# Redesigning a minibinder against a DUF3572 family protein

An aspartate is the odd one out at this site. It lies in a mostly greasy groove, lined with leucines, valines and a phenylalanine, and a binder has to satisfy its negative charge while filling the oily space around it. The target is a DUF3572 family protein from Alphaproteobacteria, and the binder is a 93-residue, three-helix minibinder.

Target sequence: MENIINTYQNRIKAMGFKPRRKEDVPVVMDVYCEALANAKIEGLELLADDHAFCLLLVETEIPVDVAINLAQEYNRDVLSRQKIAA

Starting binder sequence: SKKEVKKLMKEVREAREKSFNNMPEEKRNSPEGQAILFKILDEGQEKFLKIIDSIPDDVEDEEEKKKIKELKLFLLFAFLILNMHLVRQVQSQ

The aspartate is the target's Asp50. In the starting design, the binder's Arg88 forms a salt bridge with it, while Met84, Phe77 and Ile81, also on helix 3, fill the surrounding groove. Helix 2 lies along a second strip of the target, from Ile68 to Leu79. All the structures and binding outcomes here come from computation; nothing was measured.

Each step tests one or more substitutions on the incumbent, the best design so far.

## Leucine 73 to phenylalanine

Is leucine 73 to phenylalanine an upgrade? No, it is a predicted downgrade, and the starting design stays the incumbent. On helix 3, Leu73 packs against the target's Val28. Phe73 reaches further, touching Arg20, Val28 and Val31, and the binder's distant Lys2 picks up a salt bridge with target Glu34. The contacts grow while the prediction worsens, so they don't explain the result.

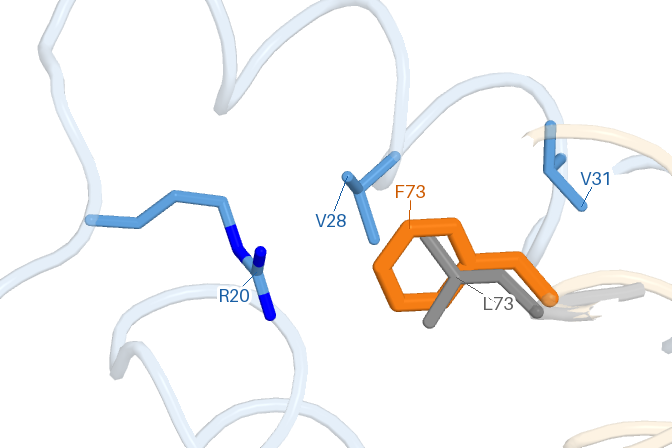
Binder position 73 changing from leucine (gray) to phenylalanine (orange), with target residues Arg20, Val28 and Val31 in blue. Only one of the repeated predictions is pictured each time, with dashes for its possible hydrogen bonds; the discussion ignores those that don't recur across predictions.

## Glutamine 91 to alanine

Does glutamine 91 to alanine undermine what the incumbent already does well against the target? No, it builds on it: binding is predicted to be better, and Ala91 is carried forward. Near the end of helix 3, Gln91 packs on the target's Gln82 and hydrogen-bonds to it through its own backbone. Alanine gives up the side-chain packing but keeps that bond, as a backbone interaction can. Nearby, the binder's Val90 now packs on target Leu79. Trimming a flexible polar side chain probably costs little here.

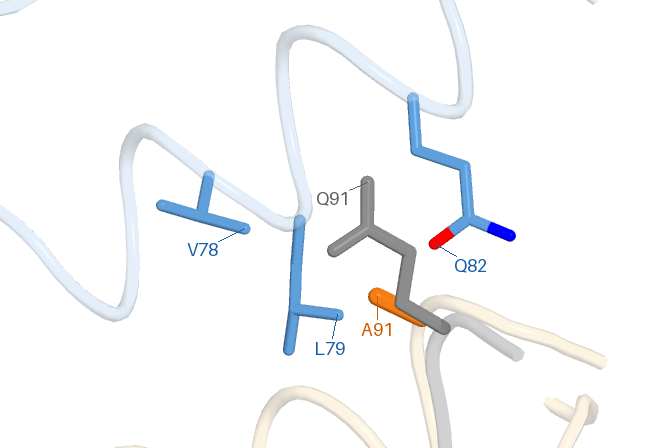
Glutamine 91 to alanine, beside target residues Val78, Leu79 and Gln82.

## Glutamine 34 to leucine, leucine 41 to methionine, leucine 73 to glutamate, leucine 80 to isoleucine

If we swap in this four-substitution variant, does the binder hold onto the target any differently? Yes, it is predicted to lose hold, so the incumbent stays. On helix 2, Leu34 nearly loses the contact Gln34 had with the target's Leu79, while Met41 packs more firmly on Gln72 and Asn75. On helix 3, Glu73 trades packing on Val28 for a salt bridge with Arg20, and Ile80 stays on Ala71 as Leu80 did. Elsewhere, Gln45 loses its hydrogen bond to Gln72. One possible reason is that a charge at position 73 suits neighboring Val28 poorly, but the four changes can't be separated.

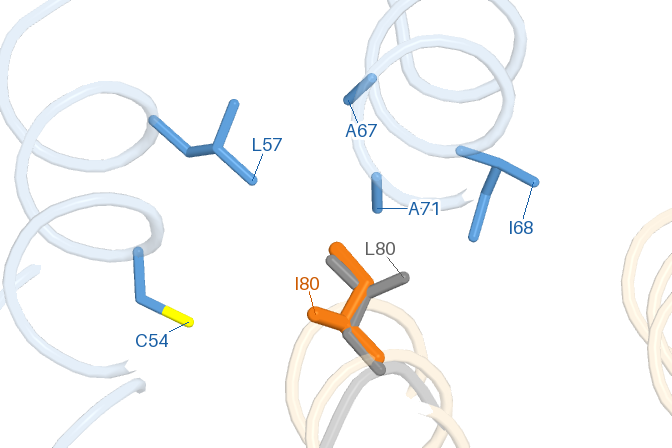
Leucine 80 to isoleucine, with target residues Cys54, Leu57, Ala67, Ile68 and Ala71.

## Phenylalanine 38 to valine, leucine 41 to phenylalanine, phenylalanine 74 to valine, arginine 88 to asparagine

How does this variant compare with the incumbent in its affinity for the target? It falls far short in the prediction, and nothing is carried forward. On helix 2, Phe38 covers the target's Asn75, Arg76 and Leu79; Val38 hardly reaches Arg76. Phe41 gains packing on Gln72 and Asn75. On helix 3, Val74 swaps Glu34 and Ala35 for Val31. Asn88 keeps a hydrogen bond to Asp50 but loses the salt bridge, along with the contacts to Val78 and Tyr74. Asparagine has no charge to offer Asp50, which may be part of the loss, though no single substitution can be blamed.

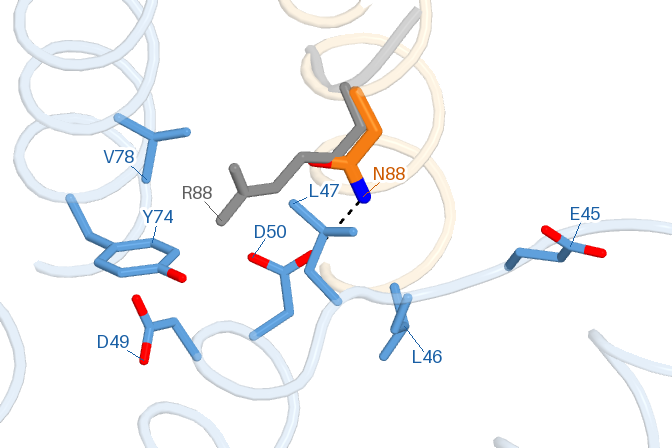
Arginine 88 to asparagine, with target residues Glu45, Leu46, Leu47, Asp49, Asp50, Tyr74 and Val78.

## Alanine 78 to serine

Would alanine 78 to serine make this binder grip the target better or worse than the incumbent? Worse: predicted binding drops, and Ala78 stays. This helix 3 position only grazes the target's Ala35, and serine does the same. Farther away, Gln34, Phe79 and Leu82 lose contacts with Leu79, Ile68 and Leu44, while Lys2 gains a salt bridge with Glu34. Nothing at position 78 itself accounts for the drop.

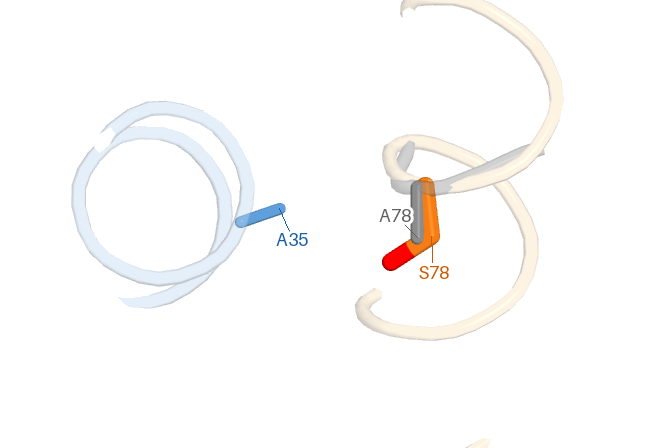
Alanine 78 to serine, beside target residue Ala35.

## Glutamate 14 to lysine, phenylalanine 74 to tyrosine, phenylalanine 77 to tyrosine

Is this trio expected to be affinity-enhancing or affinity-reducing? Neither; it is predicted to be about level, so the incumbent stays. Position 14, on helix 1, has no steady contact with the target before or after. Tyr74 keeps the packing of Phe74 on Glu34 and Ala35. Tyr77 stays on Val28, Tyr32 and Val58 but loses Val31. Tyrosine keeps the aromatic ring and adds a hydroxyl, which may be why so little changes.

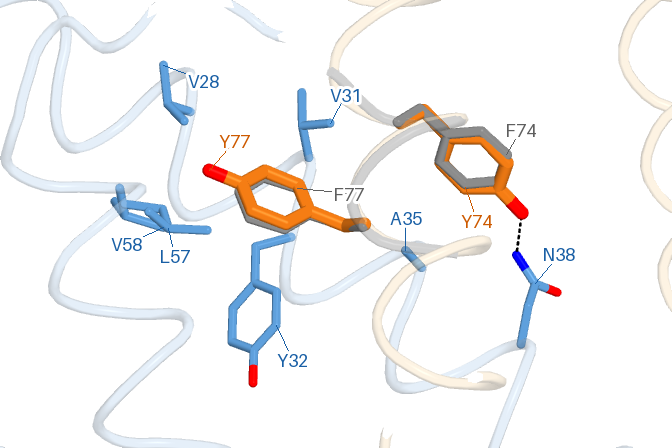
Phenylalanine 74 and 77 to tyrosine, with target residues Val28, Val31, Tyr32, Ala35, Asn38, Leu57 and Val58.

## Aspartate 42 to leucine, histidine 85 to asparagine, alanine 91 to leucine

Is this combination an upgrade? No, it is a predicted downgrade, and the incumbent keeps its place. On helix 2, Asp42 has a salt bridge with the target's Arg76 and a hydrogen bond to Gln72; Leu42 has neither. On helix 3, Asn85 still packs on Leu44 and hydrogen-bonds to the backbone of Glu45. Leu91 packs on Leu79 and Gln82 but gives up the backbone hydrogen bond to Gln82. Losing a charge opposite Arg76 is a plausible cost, though the three changes came together.

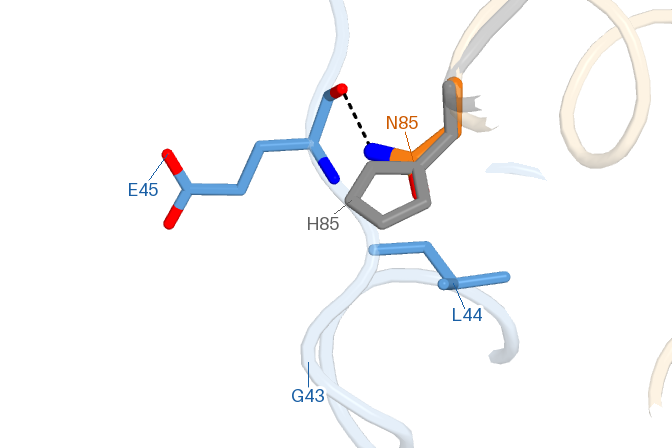
Histidine 85 to asparagine, with target residues Gly43, Leu44 and Glu45.

## Glutamate 70 to leucine, phenylalanine 74 to tyrosine, alanine 78 to arginine

Does this set undermine what the incumbent does well against the target? No, it builds on it. Binding is predicted to be better, and all three substitutions are carried forward. All sit on helix 3. Glu70 rests its charged side chain against the target's Val27 and Val31, and Leu70 covers the same pair. Tyr74 keeps Glu34 and Ala35, and adds Val31 and a hydrogen bond to Asn38. Arg78 packs on Ala35 and Asn38 and forms a salt bridge with Glu42. Leucine is a more natural partner for two valines than glutamate is, but the credit can't be divided among the three.

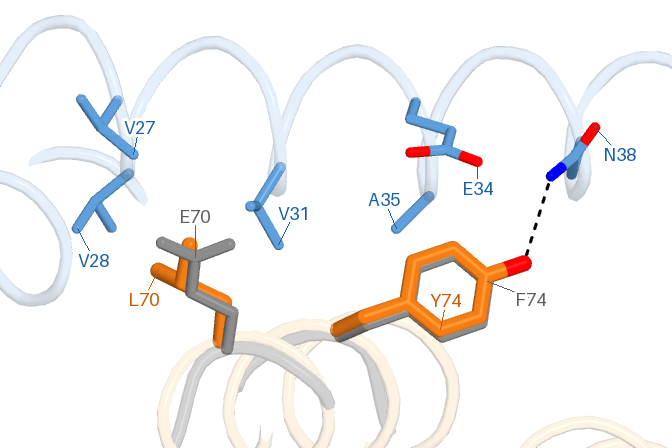
Glutamate 70 to leucine and phenylalanine 74 to tyrosine, with target residues Val27, Val28, Val31, Glu34, Ala35 and Asn38.

## Glutamine 34 to histidine, isoleucine 68 to valine, arginine 78 to serine, leucine 80 to isoleucine

With these four substitutions, does the binder hold onto the target any differently? Yes, it is predicted to lose hold badly, so the incumbent stays. His34 packs on the target's Leu79 as Gln34 did, and Ile80 stays on Ala71. Position 68, on helix 3, has no steady target contact either way. Ser78 loses the salt bridge to Glu42 and most of its packing, and Tyr74 loses its hydrogen bond to Asn38. The missing charge pair may contribute, but it can't be isolated here.

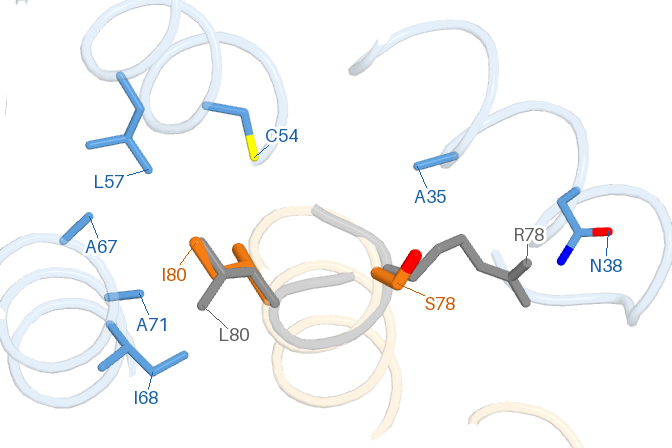
Leucine 80 to isoleucine and arginine 78 to serine, with target residues Ala35, Asn38, Cys54, Leu57, Ala67, Ile68 and Ala71.

## Phenylalanine 77 to tyrosine

How does phenylalanine 77 to tyrosine, now on its own, compare with the incumbent in affinity? It is predicted to match it closely, and Phe77 stays. In the middle of helix 3, both rings pack on the target's Val28, Val31, Tyr32 and Val58. The extra hydroxyl seems to be tolerated without earning anything.

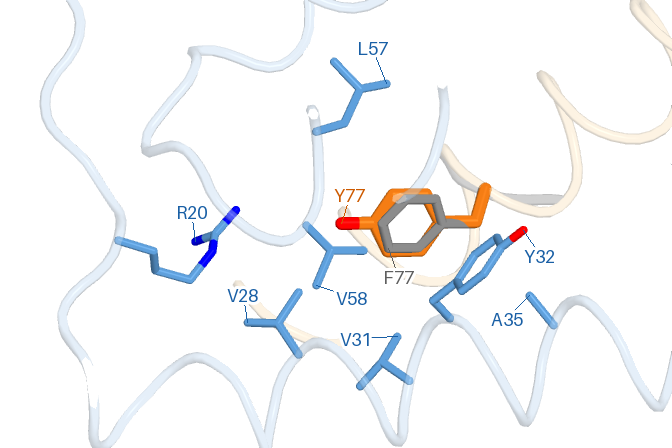
Phenylalanine 77 to tyrosine, with target residues Arg20, Val28, Val31, Tyr32, Ala35, Leu57 and Val58.

## Arginine 16 to valine, glutamine 34 to histidine, arginine 78 to serine, leucine 80 to isoleucine

Does this variant bind the target better or worse than the incumbent? Better, according to the prediction, and all four substitutions are carried forward. Three of them also appeared two steps ago, in a variant predicted to be far worse. The difference is that Ile68 is now left alone and Arg16, on helix 1, becomes valine. Neither position steadily touches the target. Ser78 again gives up the salt bridge to Glu42, His34 still packs on Leu79, and Ile80 on Ala71. Asp42 regains its salt bridge with Arg76. The contrast points to positions 16 and 68, perhaps through the binder's own fold, but the contacts don't settle it.

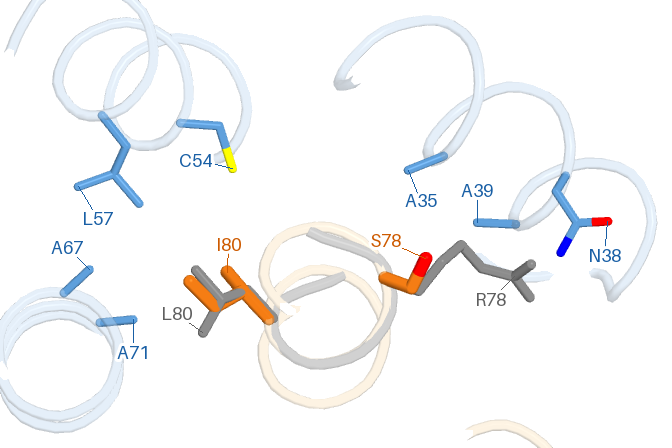
Leucine 80 to isoleucine and arginine 78 to serine, with target residues Ala35, Asn38, Ala39, Cys54, Leu57, Ala67 and Ala71.

## Leucine 73 to lysine, tyrosine 74 to leucine, phenylalanine 77 to isoleucine, methionine 84 to tyrosine

Is this helix 3 set expected to enhance affinity or reduce it? It is expected to reduce it, so the incumbent stays. Lys73 still packs on the target's Val28 but brings a positive charge close to Arg20. Leu74 keeps the contacts of Tyr74. Ile77 holds Tyr32 and adds Ala35, but loses Val28, Val31, Leu57 and Val58. Tyr84 keeps all of Met84's contacts and adds Asn75. The smaller side chain at 77 probably leaves groove unfilled, though the set can't be untangled.

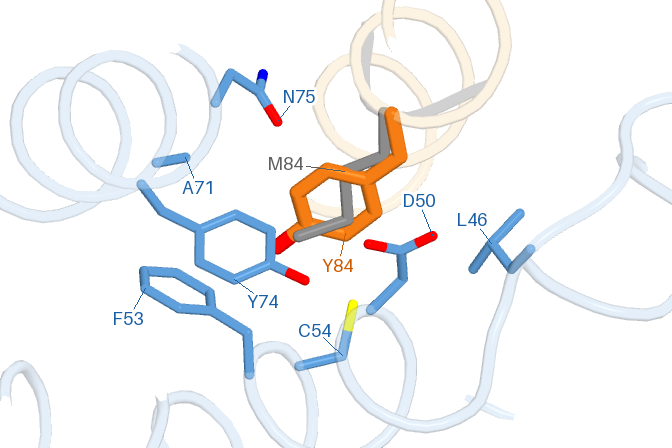
Methionine 84 to tyrosine, with target residues Leu46, Asp50, Phe53, Cys54, Ala71, Tyr74 and Asn75.

## Methionine 84 to phenylalanine

Is methionine 84 to phenylalanine an upgrade? No, it is more of a sidegrade: predicted binding is about the same, and Met84 stays. Met84 packs on the target's Leu46, Asp50, Phe53, Cys54 and Tyr74. Phe84 keeps all of these and adds Ala71 and Asn75, while Arg88 loses packing on Asp50. Both side chains are large and hydrophobic, which may be what this pocket asks for.

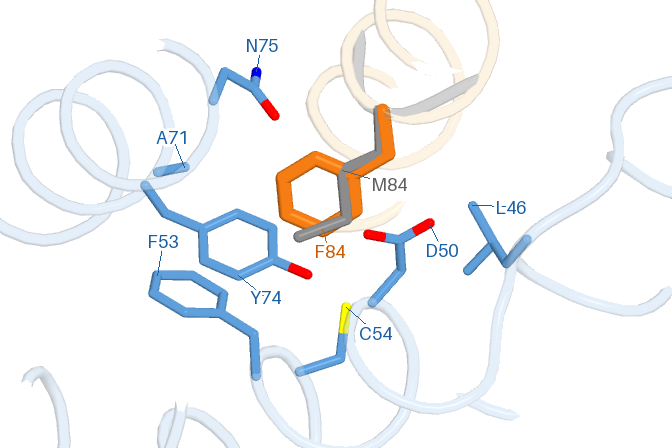
Methionine 84 to phenylalanine, with target residues Leu46, Asp50, Phe53, Cys54, Ala71, Tyr74 and Asn75.

## Leucine 41 to lysine, lysine 72 to tyrosine, leucine 73 to asparagine

Do these three substitutions undermine what the incumbent does well? Yes, predicted binding is worse, and none is kept. On helix 2, Lys41 gains packing and a hydrogen bond to the target's Gln72. On helix 3, Tyr72 only grazes Val64, and Asn73 loosens the packing of Leu73 on Val28. A polar side chain is a weak match for that valine, which may matter, but the changes came together.

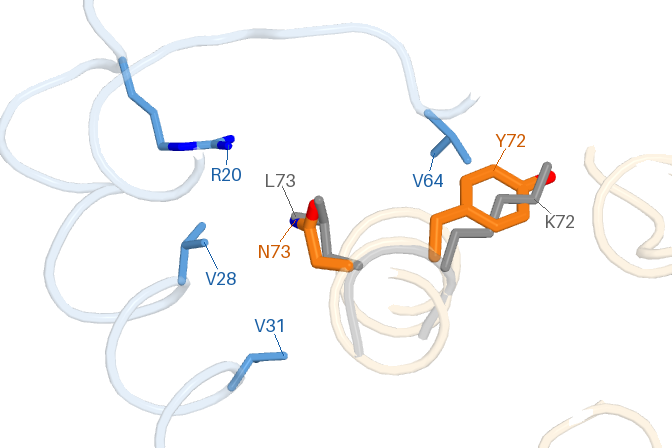
Leucine 73 to asparagine and lysine 72 to tyrosine, with target residues Arg20, Val28, Val31 and Val64.

## Phenylalanine 79 to tyrosine

If we swap in phenylalanine 79 to tyrosine, does the binder hold on any differently? Not really; the prediction is about the same, and Phe79 stays. On helix 3, both rings pack on the target's Ile68. Gln45 gains a hydrogen bond to Gln72, without a visible benefit. The shared aromatic ring likely explains the tie.

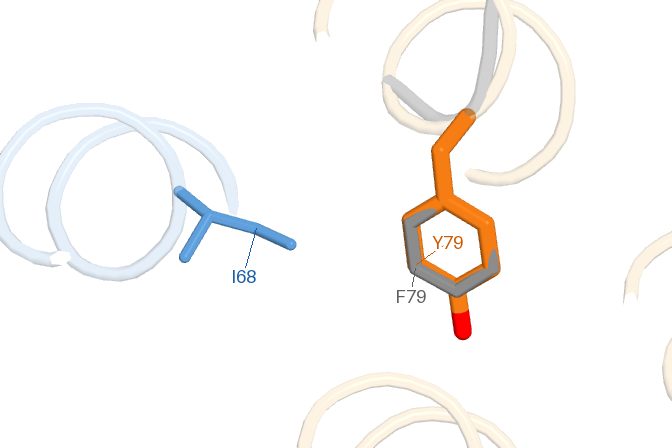
Phenylalanine 79 to tyrosine, beside target residue Ile68.

## Glutamine 45 to phenylalanine, leucine 76 to tyrosine, phenylalanine 77 to methionine, arginine 88 to phenylalanine

How does this variant compare with the incumbent in affinity? It is predicted to fall short, so the incumbent stays. On helix 2, Phe45 keeps Ile68 and gains Gln72 but loses the hydrogen bond to Asn69. On helix 3, Tyr76 trades Ile68 for Ala67, and Met77 keeps only Tyr32 of five partners. Phe88 packs on Glu45 and Leu47 but loses every contact with Asp50, including the salt bridge. Leaving that charge unpaired is a likely cost, though not an isolated one.

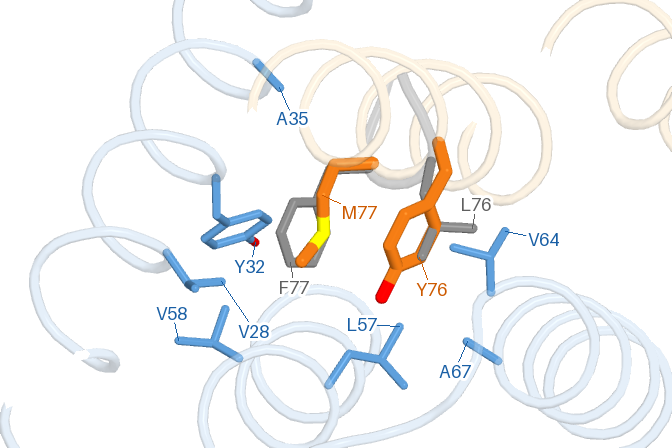
Phenylalanine 77 to methionine and leucine 76 to tyrosine, with target residues Val28, Tyr32, Ala35, Leu57, Val58, Val64 and Ala67.

## Leucine 82 to phenylalanine

Does leucine 82 to phenylalanine make for a better or worse binder than the incumbent? Neither; predicted binding is about the same, and Leu82 stays. On helix 3, both side chains pack on the target's Leu44. Arg13 loses its hydrogen bond to the backbone of Glu42, while Leu76 gains packing on Ala67. One hydrophobic side chain seems to serve as well as the other.

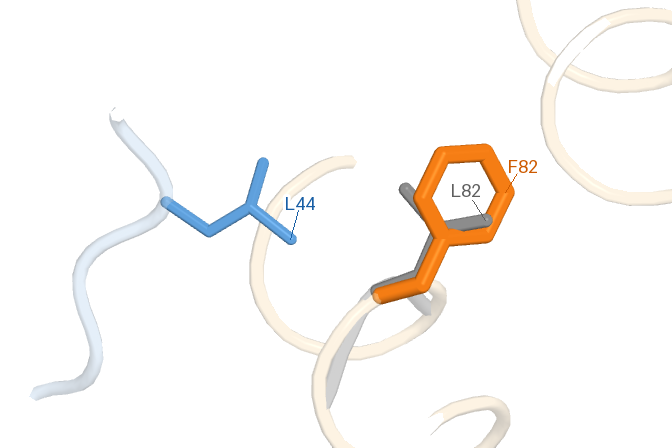
Leucine 82 to phenylalanine, beside target residue Leu44.

## The design that stands at the end

The overall best is the variant that brought in Val16, His34, Ser78 and Ile80, on top of the earlier Leu70, Tyr74 and Ala91. It is predicted to bind far better than the starting design.

Final binder sequence: SKKEVKKLMKEVREAVEKSFNNMPEEKRNSPEGHAILFKILDEGQEKFLKIIDSIPDDVEDEEEKKKIKLLKLYLLFSFIILNMHLVRQVASQ

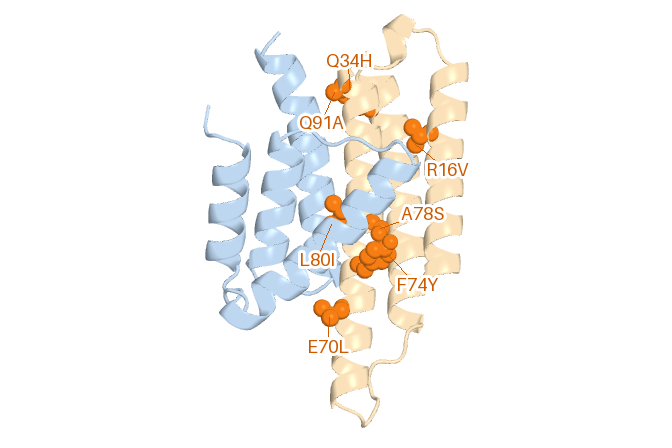
The whole final complex, target in pale blue and binder in pale orange, with the side chains that differ from the start as orange spheres.

## What this target wants from a binder

The predictions favor a helix 3 that fills the groove with large hydrophobic side chains. Position 77 wants an aromatic ring: tyrosine matches phenylalanine, while isoleucine and methionine appear only in losing sets and lose most of the contacts. Position 84 takes methionine or phenylalanine equally well. Leucine is the safest choice at 73, since phenylalanine alone is predicted to be worse, and glutamate, lysine and asparagine all sit in losing sets. Leucine at 70 and tyrosine at 74 belong to an improving set, though their separate shares are unknown.

Charge matters at fewer places. Arginine at 88 pairs with the target's Asp50, and both sets that replace it are predicted to do worse. Aspartate at 42 pairs with Arg76 on the target, and the one set that removes it also loses. At the end of helix 3, a small alanine at 91 is favored over glutamine.

Avoid trading the groove-filling aromatic at 77 for a smaller or more flexible side chain, leaving Asp50 without a positive partner, or putting polar or charged groups against Val28. Be careful, too, with positions that hardly touch the target. Serine at 78 is predicted to hurt on its own, yet it is part of the final design, and two nearly identical sets diverge sharply over positions 16 and 68. There, the contacts alone are a poor guide.